# Side-Chain Substitutions in a Nanobody Against Elongin-B

The target is Elongin-B: MDVFLMIRRHKTTIFTDAKESTTVYELKRIVEGILKRPPEDQRLYKDDQLLDDGKTLGDSGFTNQTARPQAPATVGLAFRISDDAFEQLQVDPFSNPPELPDVMKPQDSGSTANEQSVQ

The starting nanobody, numbered sequentially, is: QVQLVESGGGLVQAGGSLRLSCTASGYISTILLMAWYRQAPGKERELVAAIFMFGSTAYADSVKGRFTISRDNTKNTVSLQMDSLKPEDTAVYYCNALILLPGSLESDDFWGQGTQVTVSS

The predicted pose of the binder on its target:
């Protein structure tokens, strides 16, 4: 089953598709290809919970029902900063939030004073 | 700096077709997501179609089966094939990309200036 993810760290957001059967370690290899940091320098999180390399995304709570293209699930990312320390998990608010597919979105005409996504 | 340039808009009769194209250029490490949005007068901007890094797509219900998004990663180009056009498809169409910037590893949204599509009955 397909899952759709936002992997987020500070101002970095990686949108990616994967499988429920994809392991957390395999997801770290995708991050490595894009951000050039090896899996041993990465921690991935669901909310505040550190994810286990050997578990699948499905076993880690990412399902086809909760990680959809219109509402991708967030995976937090932190990098190692020294031999014995990782940075604190921090995901910055979007400056300009991307508009994602949303089947529930005729929020109609109240677009006055929307300070973010239109500009 | 990053620039998105759209092309392919115009006037077309209902039932006709258009193909929009958008090319991203500048300081780009990775294009994570490319999308087309549209905005009709008096309406909010809405997502039309998106294509993810590994090729999965998403479409607004109003265009499913009629529009096809595709990307060419060698040219940093996204296209929208719009078939069976209806007057309600009339809007300004905007290219959008989520781009990972070199060096800083920041990702941010970039937008084109838009291209007008007008579908006459």
């Amino acid at each position: 089953m397909d899952v759709f993810l936002m992997i987020r760290r500070h101002k970095t957001t990686i949108f990616t598709d994967a499988k429920e059967s994809t392991t957390v370690y395999e997801l770290k290899r995708i991050v490595e290809g894009i951000l050039k940091r090896p899996p041993e320098d990465q921690r991935l999180y669901k909310d505040d919970q550190l994810l286990d390399d050997g578990k699948t995304l499905g076993d880690s709570g990412f399902t086809n029902q909760t990680a959809r293209p219109q509402a991708p699930a967030t995976v937090g990312l932190a990098f190692r900063i020294s031999d014995d320390a990782f940075e604190q998990l921090q995901v910055d608010p979007f400056s300009n939030p991307p508009e994602l597919p949303d089947v529930m979105k005729p929020q109609d005409s109240g677009s006055t004073a929307n300070e973010q996504s239109v500009q | 700096q990053v620039q998105l340039v759209e092309s392919g808009g115009g006037l077309v009769q209902a039932g006709g077709s258009l193909r929009l194209s958008c090319t991203a250029s500048g300081y780009i490490s990775t294009i994570l997501l490319m999308a087309w949005y549209r905005q009709a007068p008096g309406k909010e901007r809405e997502l039309v179609a998106a294509i993810f890094m590994f090729g999965s797509t998403a479409y607004a219900d109003s265009v499913k089966g009629r529009f096809t998004i595709s990307r060419d990663n060698t040219k940093n180009t996204v296209s929208l094939q719009m078939d069976s056009l209806k007057p309600e498809d009339t809007a300004v169409y905007y290219c959008n990309a989520l781009i990972l910037l070199p060096g800083s590893l920041e990702s941010d949204d970039f937008w084109g200036q838009g291209t007008q599509v007008t579908v006459s009955s």

All structures and outcomes here are computed, and none is measured in a laboratory.

## F to R at position 52

In the binder's CDR2, F52 rests against target F4 and D17. Once R is adopted, the binder is predicted to bind more loosely than its parent, the starting design. The variant has no reliable placement. Arginine could pair with D17, but probably cannot replace a flat ring against F4.

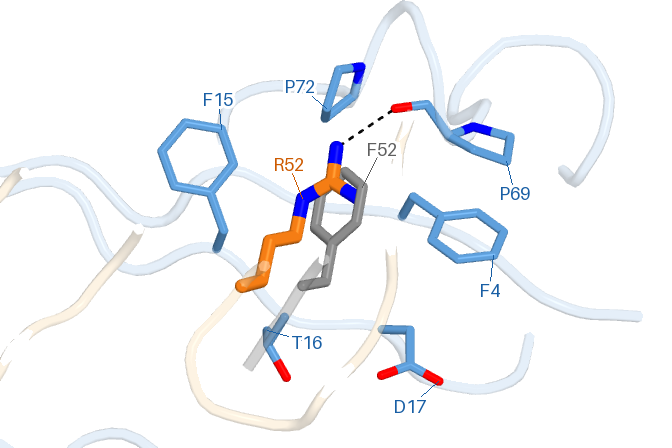
F to R at position 52 near target F4 and D17, with the old side chain gray, the new one orange and target residues blue. Only one of the repeated predictions is pictured each time, with dashes for its possible hydrogen bonds; the text counts only contacts that most of the models share.

## S to H at position 56

Binder S56, also in CDR2, touches target F4 and D17 and hydrogen-bonds to the latter. The model suggests that H leaves affinity lower than before. Its docking is uncertain, but a ring may be too bulky here.

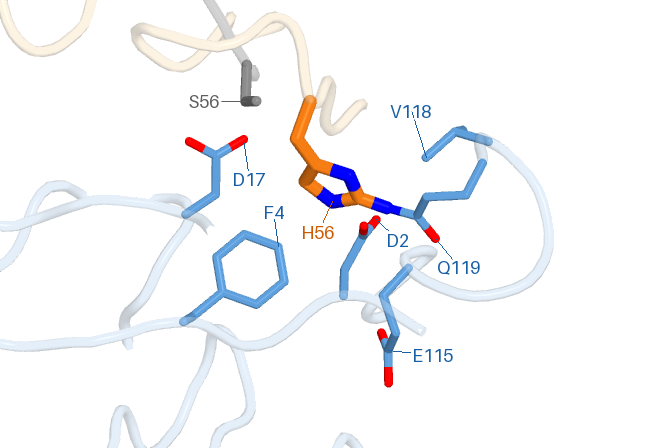
S to H at position 56, with target D2, F4 and D17.

## F to L at position 52

This substitution puts an aliphatic side chain where the binder's ring meets target F4 and D17. Predicted affinity is diminished, and the binding mode is unresolved. Hydrophobicity alone seems insufficient without a broad aromatic face.

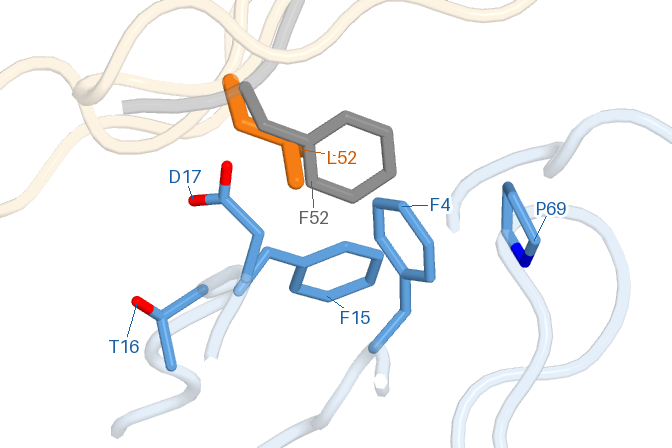
F to L at position 52, overlaid on the parent's pose beside target F4, F15 and D17.

## D to R at position 109

Binder D109, in CDR3, lies against target P98. Reversing its charge leaves an equally good binder in the prediction, and the parent stays. The pose shifts and R109 only grazes target V118, while binder G55 and A58 gain contacts with target D17 and P69. Charge at this position appears to matter little.

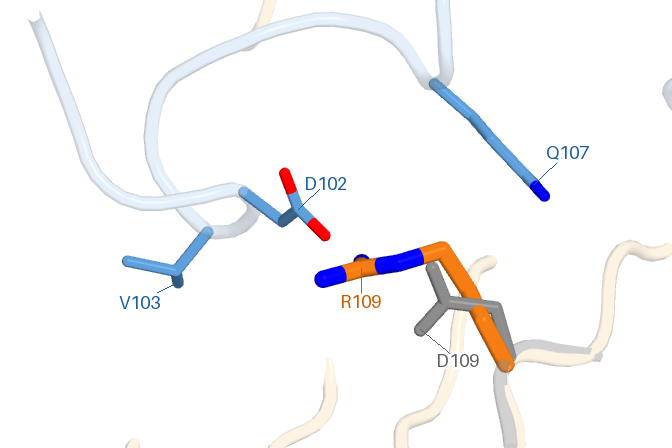
D to R at position 109 in the variant's pose, with target D102, V103 and Q107.

## S to R at position 56

Arginine replaces the small binder hydroxyl that bonds to target D17. The variant is expected to associate far less readily than the parent. No dependable pose emerges; crowding plausibly outweighs any attraction to the nearby target acids.

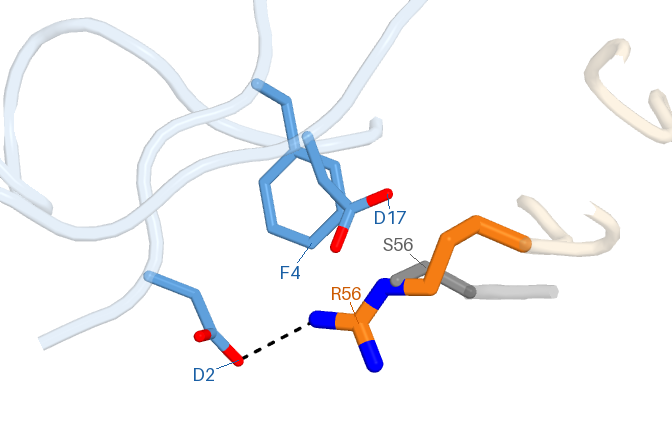
S to R at position 56, with target D2, F4 and D17.

## D to L at position 109

Leucine removes the binder's charge beside target P98. Per the model, this probably leaves recognition intact, and the parent is kept. In a shifted pose, L109 brushes target E99 and binder F52 reaches target P69. The leucine apparently finds little to bury against.

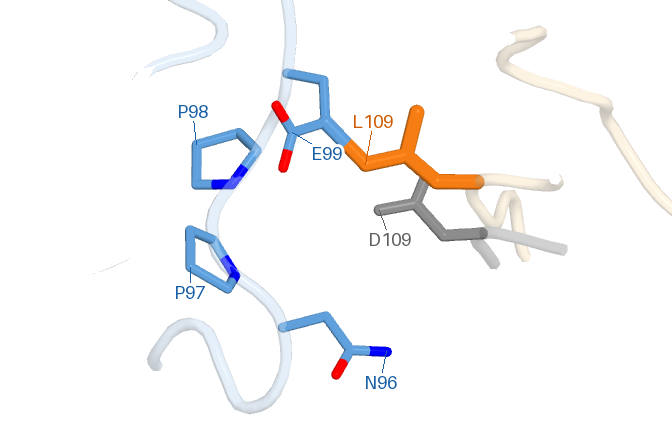
D to L at position 109, with target N96 through E99.

## S to M at position 56

Methionine offers a flexible, nonpolar chain where binder S56 meets target F4 and D17. With it, the binder is predicted to hold the target more loosely. The pose is uncertain, but a third larger side chain faring poorly points to limited room.

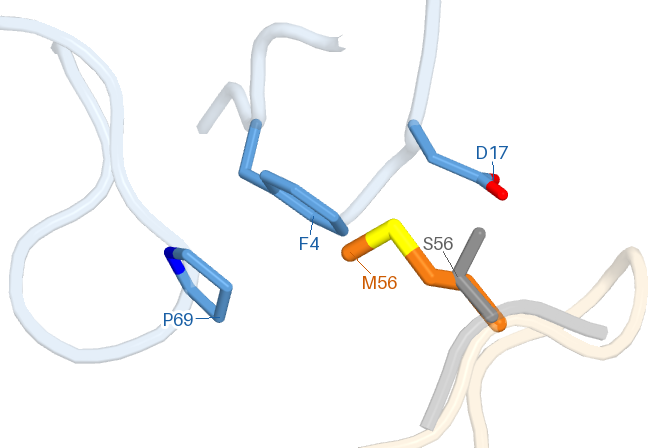
S to M at position 56, overlaid on the parent's pose beside target F4, D17 and P69.

## S to R at position 107

Binder S107, in CDR3, touches target T13 and hydrogen-bonds to its backbone. The model suggests that R leaves affinity where it was, so the parent stands. Although the pose moves, R107 also bonds to that backbone, and binder G55 gains a backbone bond to target D17. Preserved hydrogen bonding may explain the tolerance.

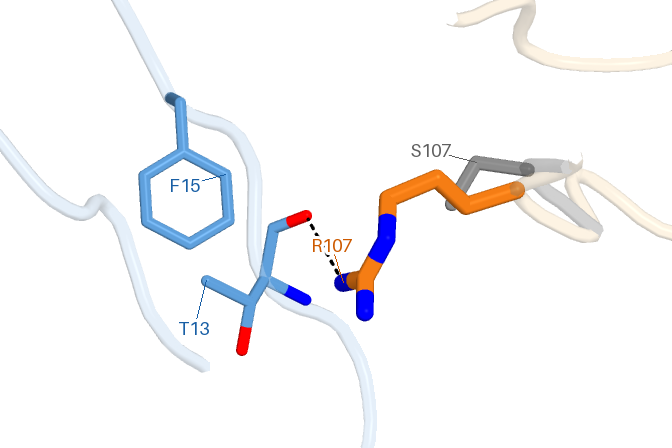
S to R at position 107 in the variant's pose, with target T13 and F15.

## D to E at position 109

This substitution lengthens the binder acid lying against target P98. Predicted affinity is retained, and the parent is unchanged. The pose shifts, bringing E109 near the like charge of target D102, evidently at little net cost.

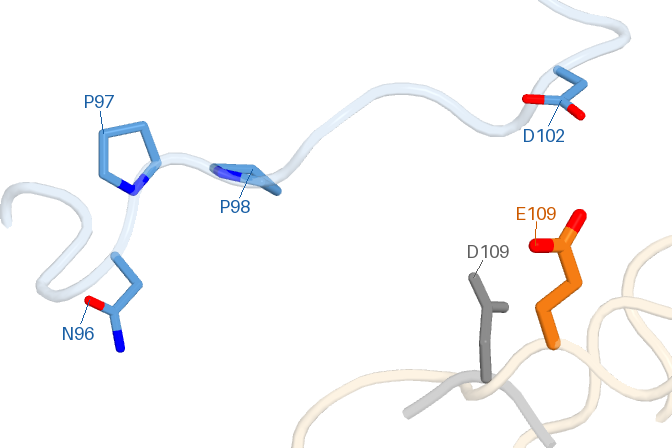
D to E at position 109, with target P98 and D102.

## L to Q at position 33

Binder L33, in CDR1, makes no consistent contact with the target. Glutamine leaves a weaker binder in the prediction. The variant cannot be placed with confidence, though a polar amide may be ill suited to the nonpolar target surface nearby.

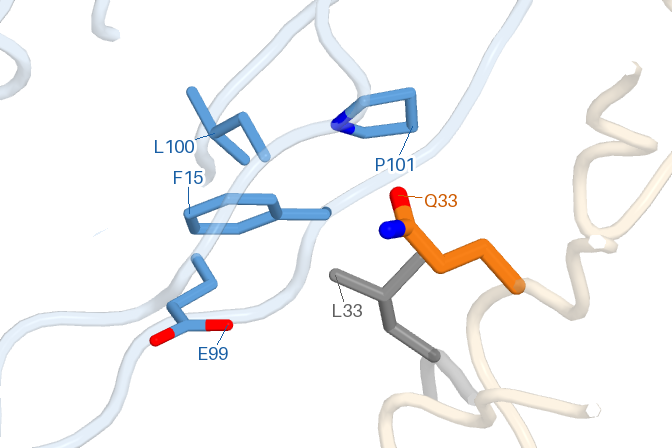
L to Q at position 33, with target F15, L100 and P101.

## T to S at position 30

Binder T30, in CDR1, only skims target I34. The serine variant is expected to associate as readily as the parent and is not carried forward. Even that light touch fades, suggesting that the lost methyl contributes little.

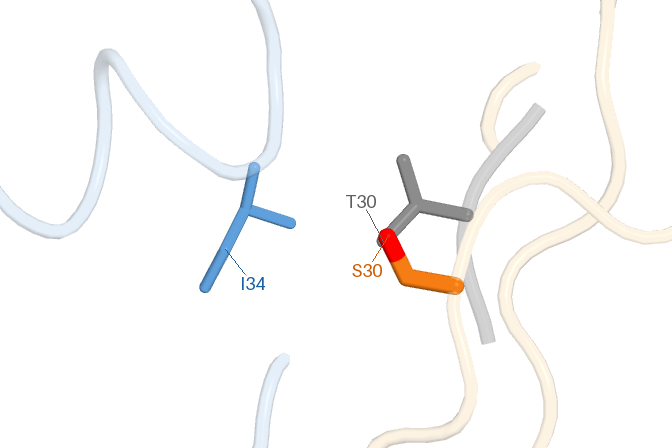
T to S at position 30, with target I34.

## L to I at position 33

Isoleucine moves the branch point of binder L33, which has no steady target partner. Per the model, this probably enhances recognition greatly, and the variant becomes the parent. I33 nestles against target F15 and P101. Binder L32 also gains F15, and binder G55 forms a backbone hydrogen bond to target D17. Since the two isomers are similarly hydrophobic, shape is the likely cause.

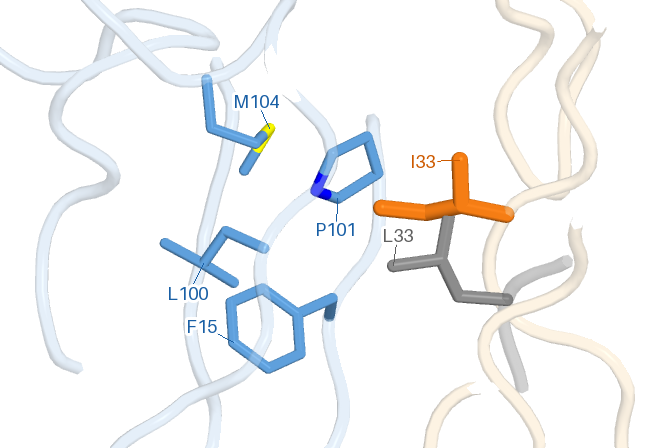
L to I at position 33, with target F15, L100 and P101.

## E to I at position 106

Binder E106, in CDR3, lies against target K11. Once I is adopted, predicted binding is far looser. I106 finds no lasting partner, and the pose shifts. Binder L32 loses target F15, binder M53 loses target T16, and binder L105 loses its backbone bond to target T12. New contacts with target P101 and V103 do not compensate. The acid may help position the loop beside the lysine.

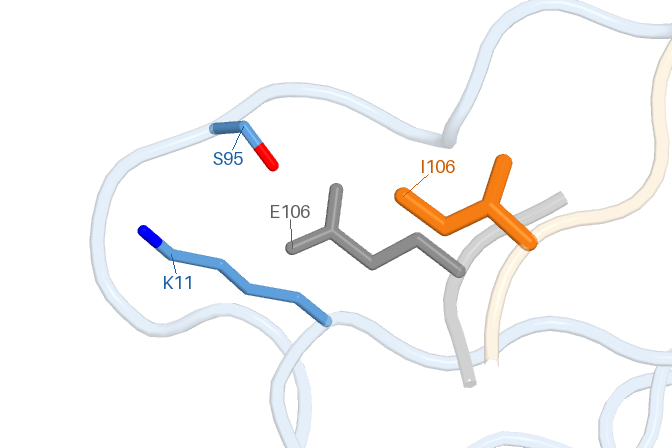
E to I at position 106, with target K11 and S95.

## L to V at position 100

The binder's L100, in CDR3, lightly touches target T12, T13, I14's neighbouring helix residues I34 and L35. The model suggests that V leaves affinity lower than before. Of these light contacts, only I34 remains. The binder shifts to meet target V103, while its L32 trades target I14 and F15 for I34 and its M53 leaves target T16. Leucine's reach may help seat the binder.

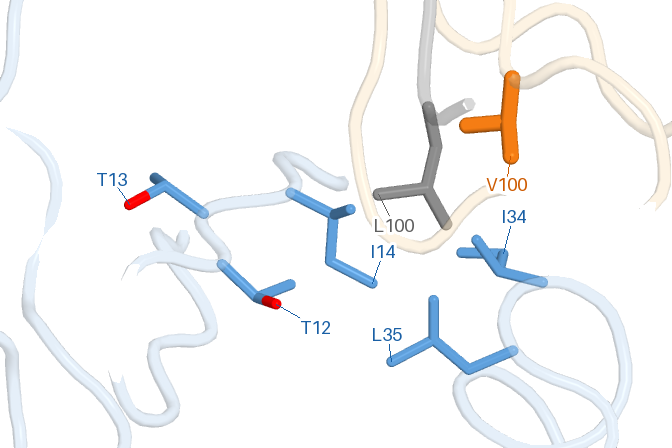
L to V at binder position 100, with target T12, T13, I34 and L35.

## S to G at position 56

In the current parent, binder S56 touches target F4 and D17, hydrogen-bonds to target D2 and D17, and also bonds to D17 through its backbone. With glycine, predicted affinity improves, and this variant becomes the parent. G56 keeps only the backbone bond. As the pose shifts, binder F52 gains target T16 and binder A58 gains target P69, while binder L105 leaves target L35. Removing the side chain probably lets CDR2 settle closer, consistent with the cost of larger residues.

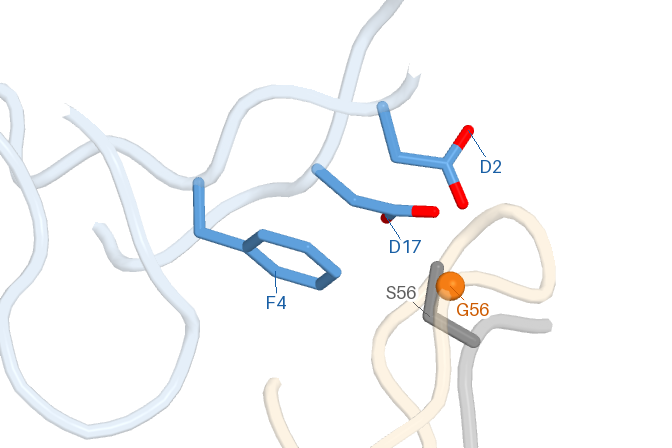
S to G at position 56, with target D2, F4 and D17.

## D to N at position 109

Binder D109 now rests on target E99 and hydrogen-bonds to its backbone. Asparagine leaves an equally good binder in the prediction, so the parent stays. N109 merely brushes target E99, L100 and P101. Binder Y37 and W111 lose target E99, and binder L47 loses target L100. These loop contacts seem to add little.

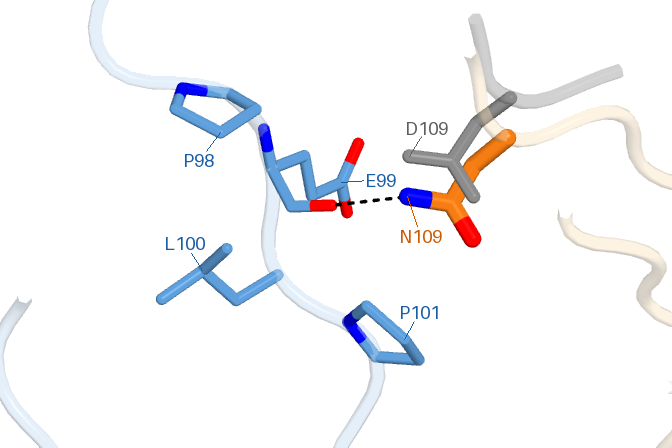
D to N at position 109, with target P98 through P101.

## F to W at position 52

Binder F52 now contacts target F4, T16, D17 and P69. The tryptophan variant is expected to associate more readily, and it becomes the parent. W52 keeps those partners and adds target F15 and P72, while binder L105 regains target L35. The indole likely covers more of a surface that favors aromatic rings.

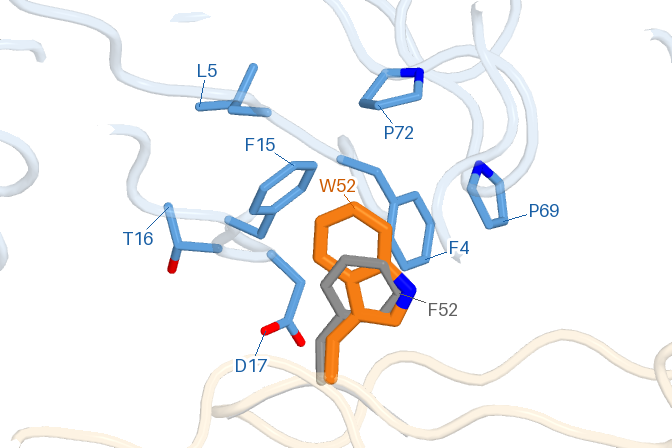
F to W at position 52, with target F4, F15, T16, D17, P69 and P72.

## M to G at position 53

Binder M53, in CDR2, lies against target T16 and I34, and its backbone bonds to target D17. Per the model, glycine probably impairs recognition severely. No trustworthy pose results. The substitution may both empty a nonpolar contact and loosen the loop.

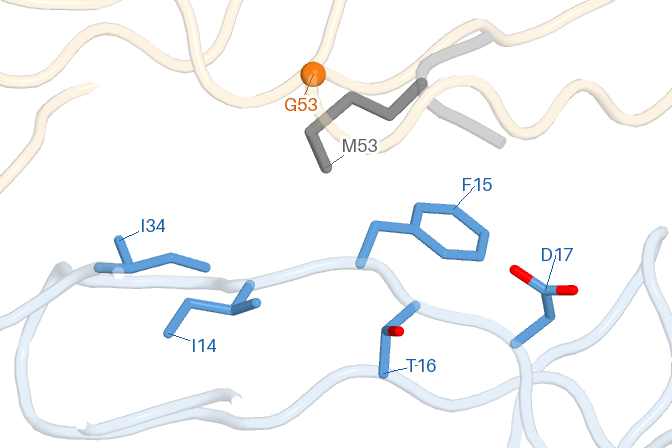
M to G at position 53, with target T16, D17 and I34.

## The resulting design

The best design carries L to I at position 33, S to G at position 56 and F to W at position 52. Its interface is confidently modelled, and it is predicted to bind far better than the start.

Its sequence is: QVQLVESGGGLVQAGGSLRLSCTASGYISTILIMAWYRQAPGKERELVAAIWMFGGTAYADSVKGRFTISRDNTKNTVSLQMDSLKPEDTAVYYCNALILLPGSLESDDFWGQGTQVTVSS

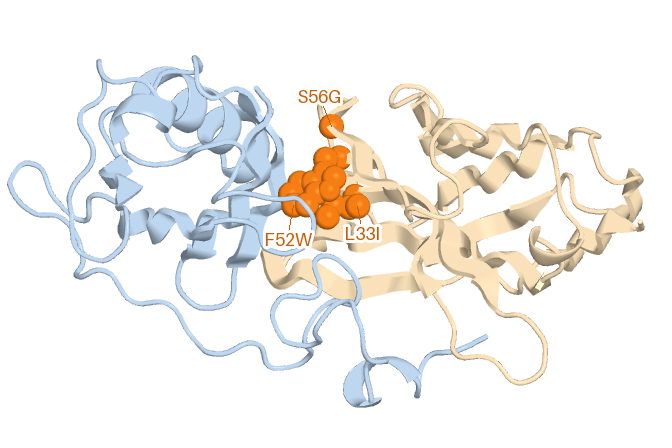
The final complex, with the target pale blue, the binder pale orange and the substituted side chains as orange spheres.

## What Elongin-B asks of a binder

The predictions favor an interface centered on the target strand from I14 to D17. Binder position 52 does best with a large aromatic ring spanning target F4, F15, P69 and P72. Position 33 favors isoleucine against target F15, alongside binder L32. The binder's backbone from 53 to 56 hydrogen-bonds to target D17, with glycine preferred at 56 and methionine at 53 reaching target I34. In CDR3, the predictions favor keeping binder L100, and binder E106 beside target K11.

Binder positions 30, 107 and 109 tolerate the substitutions tried, without predicted gain. The changes to avoid are bulk at 56, a nonaromatic residue at 52, a polar amide at 33, a shortened side chain at 53 or 100, and a hydrophobic replacement for the acid at 106.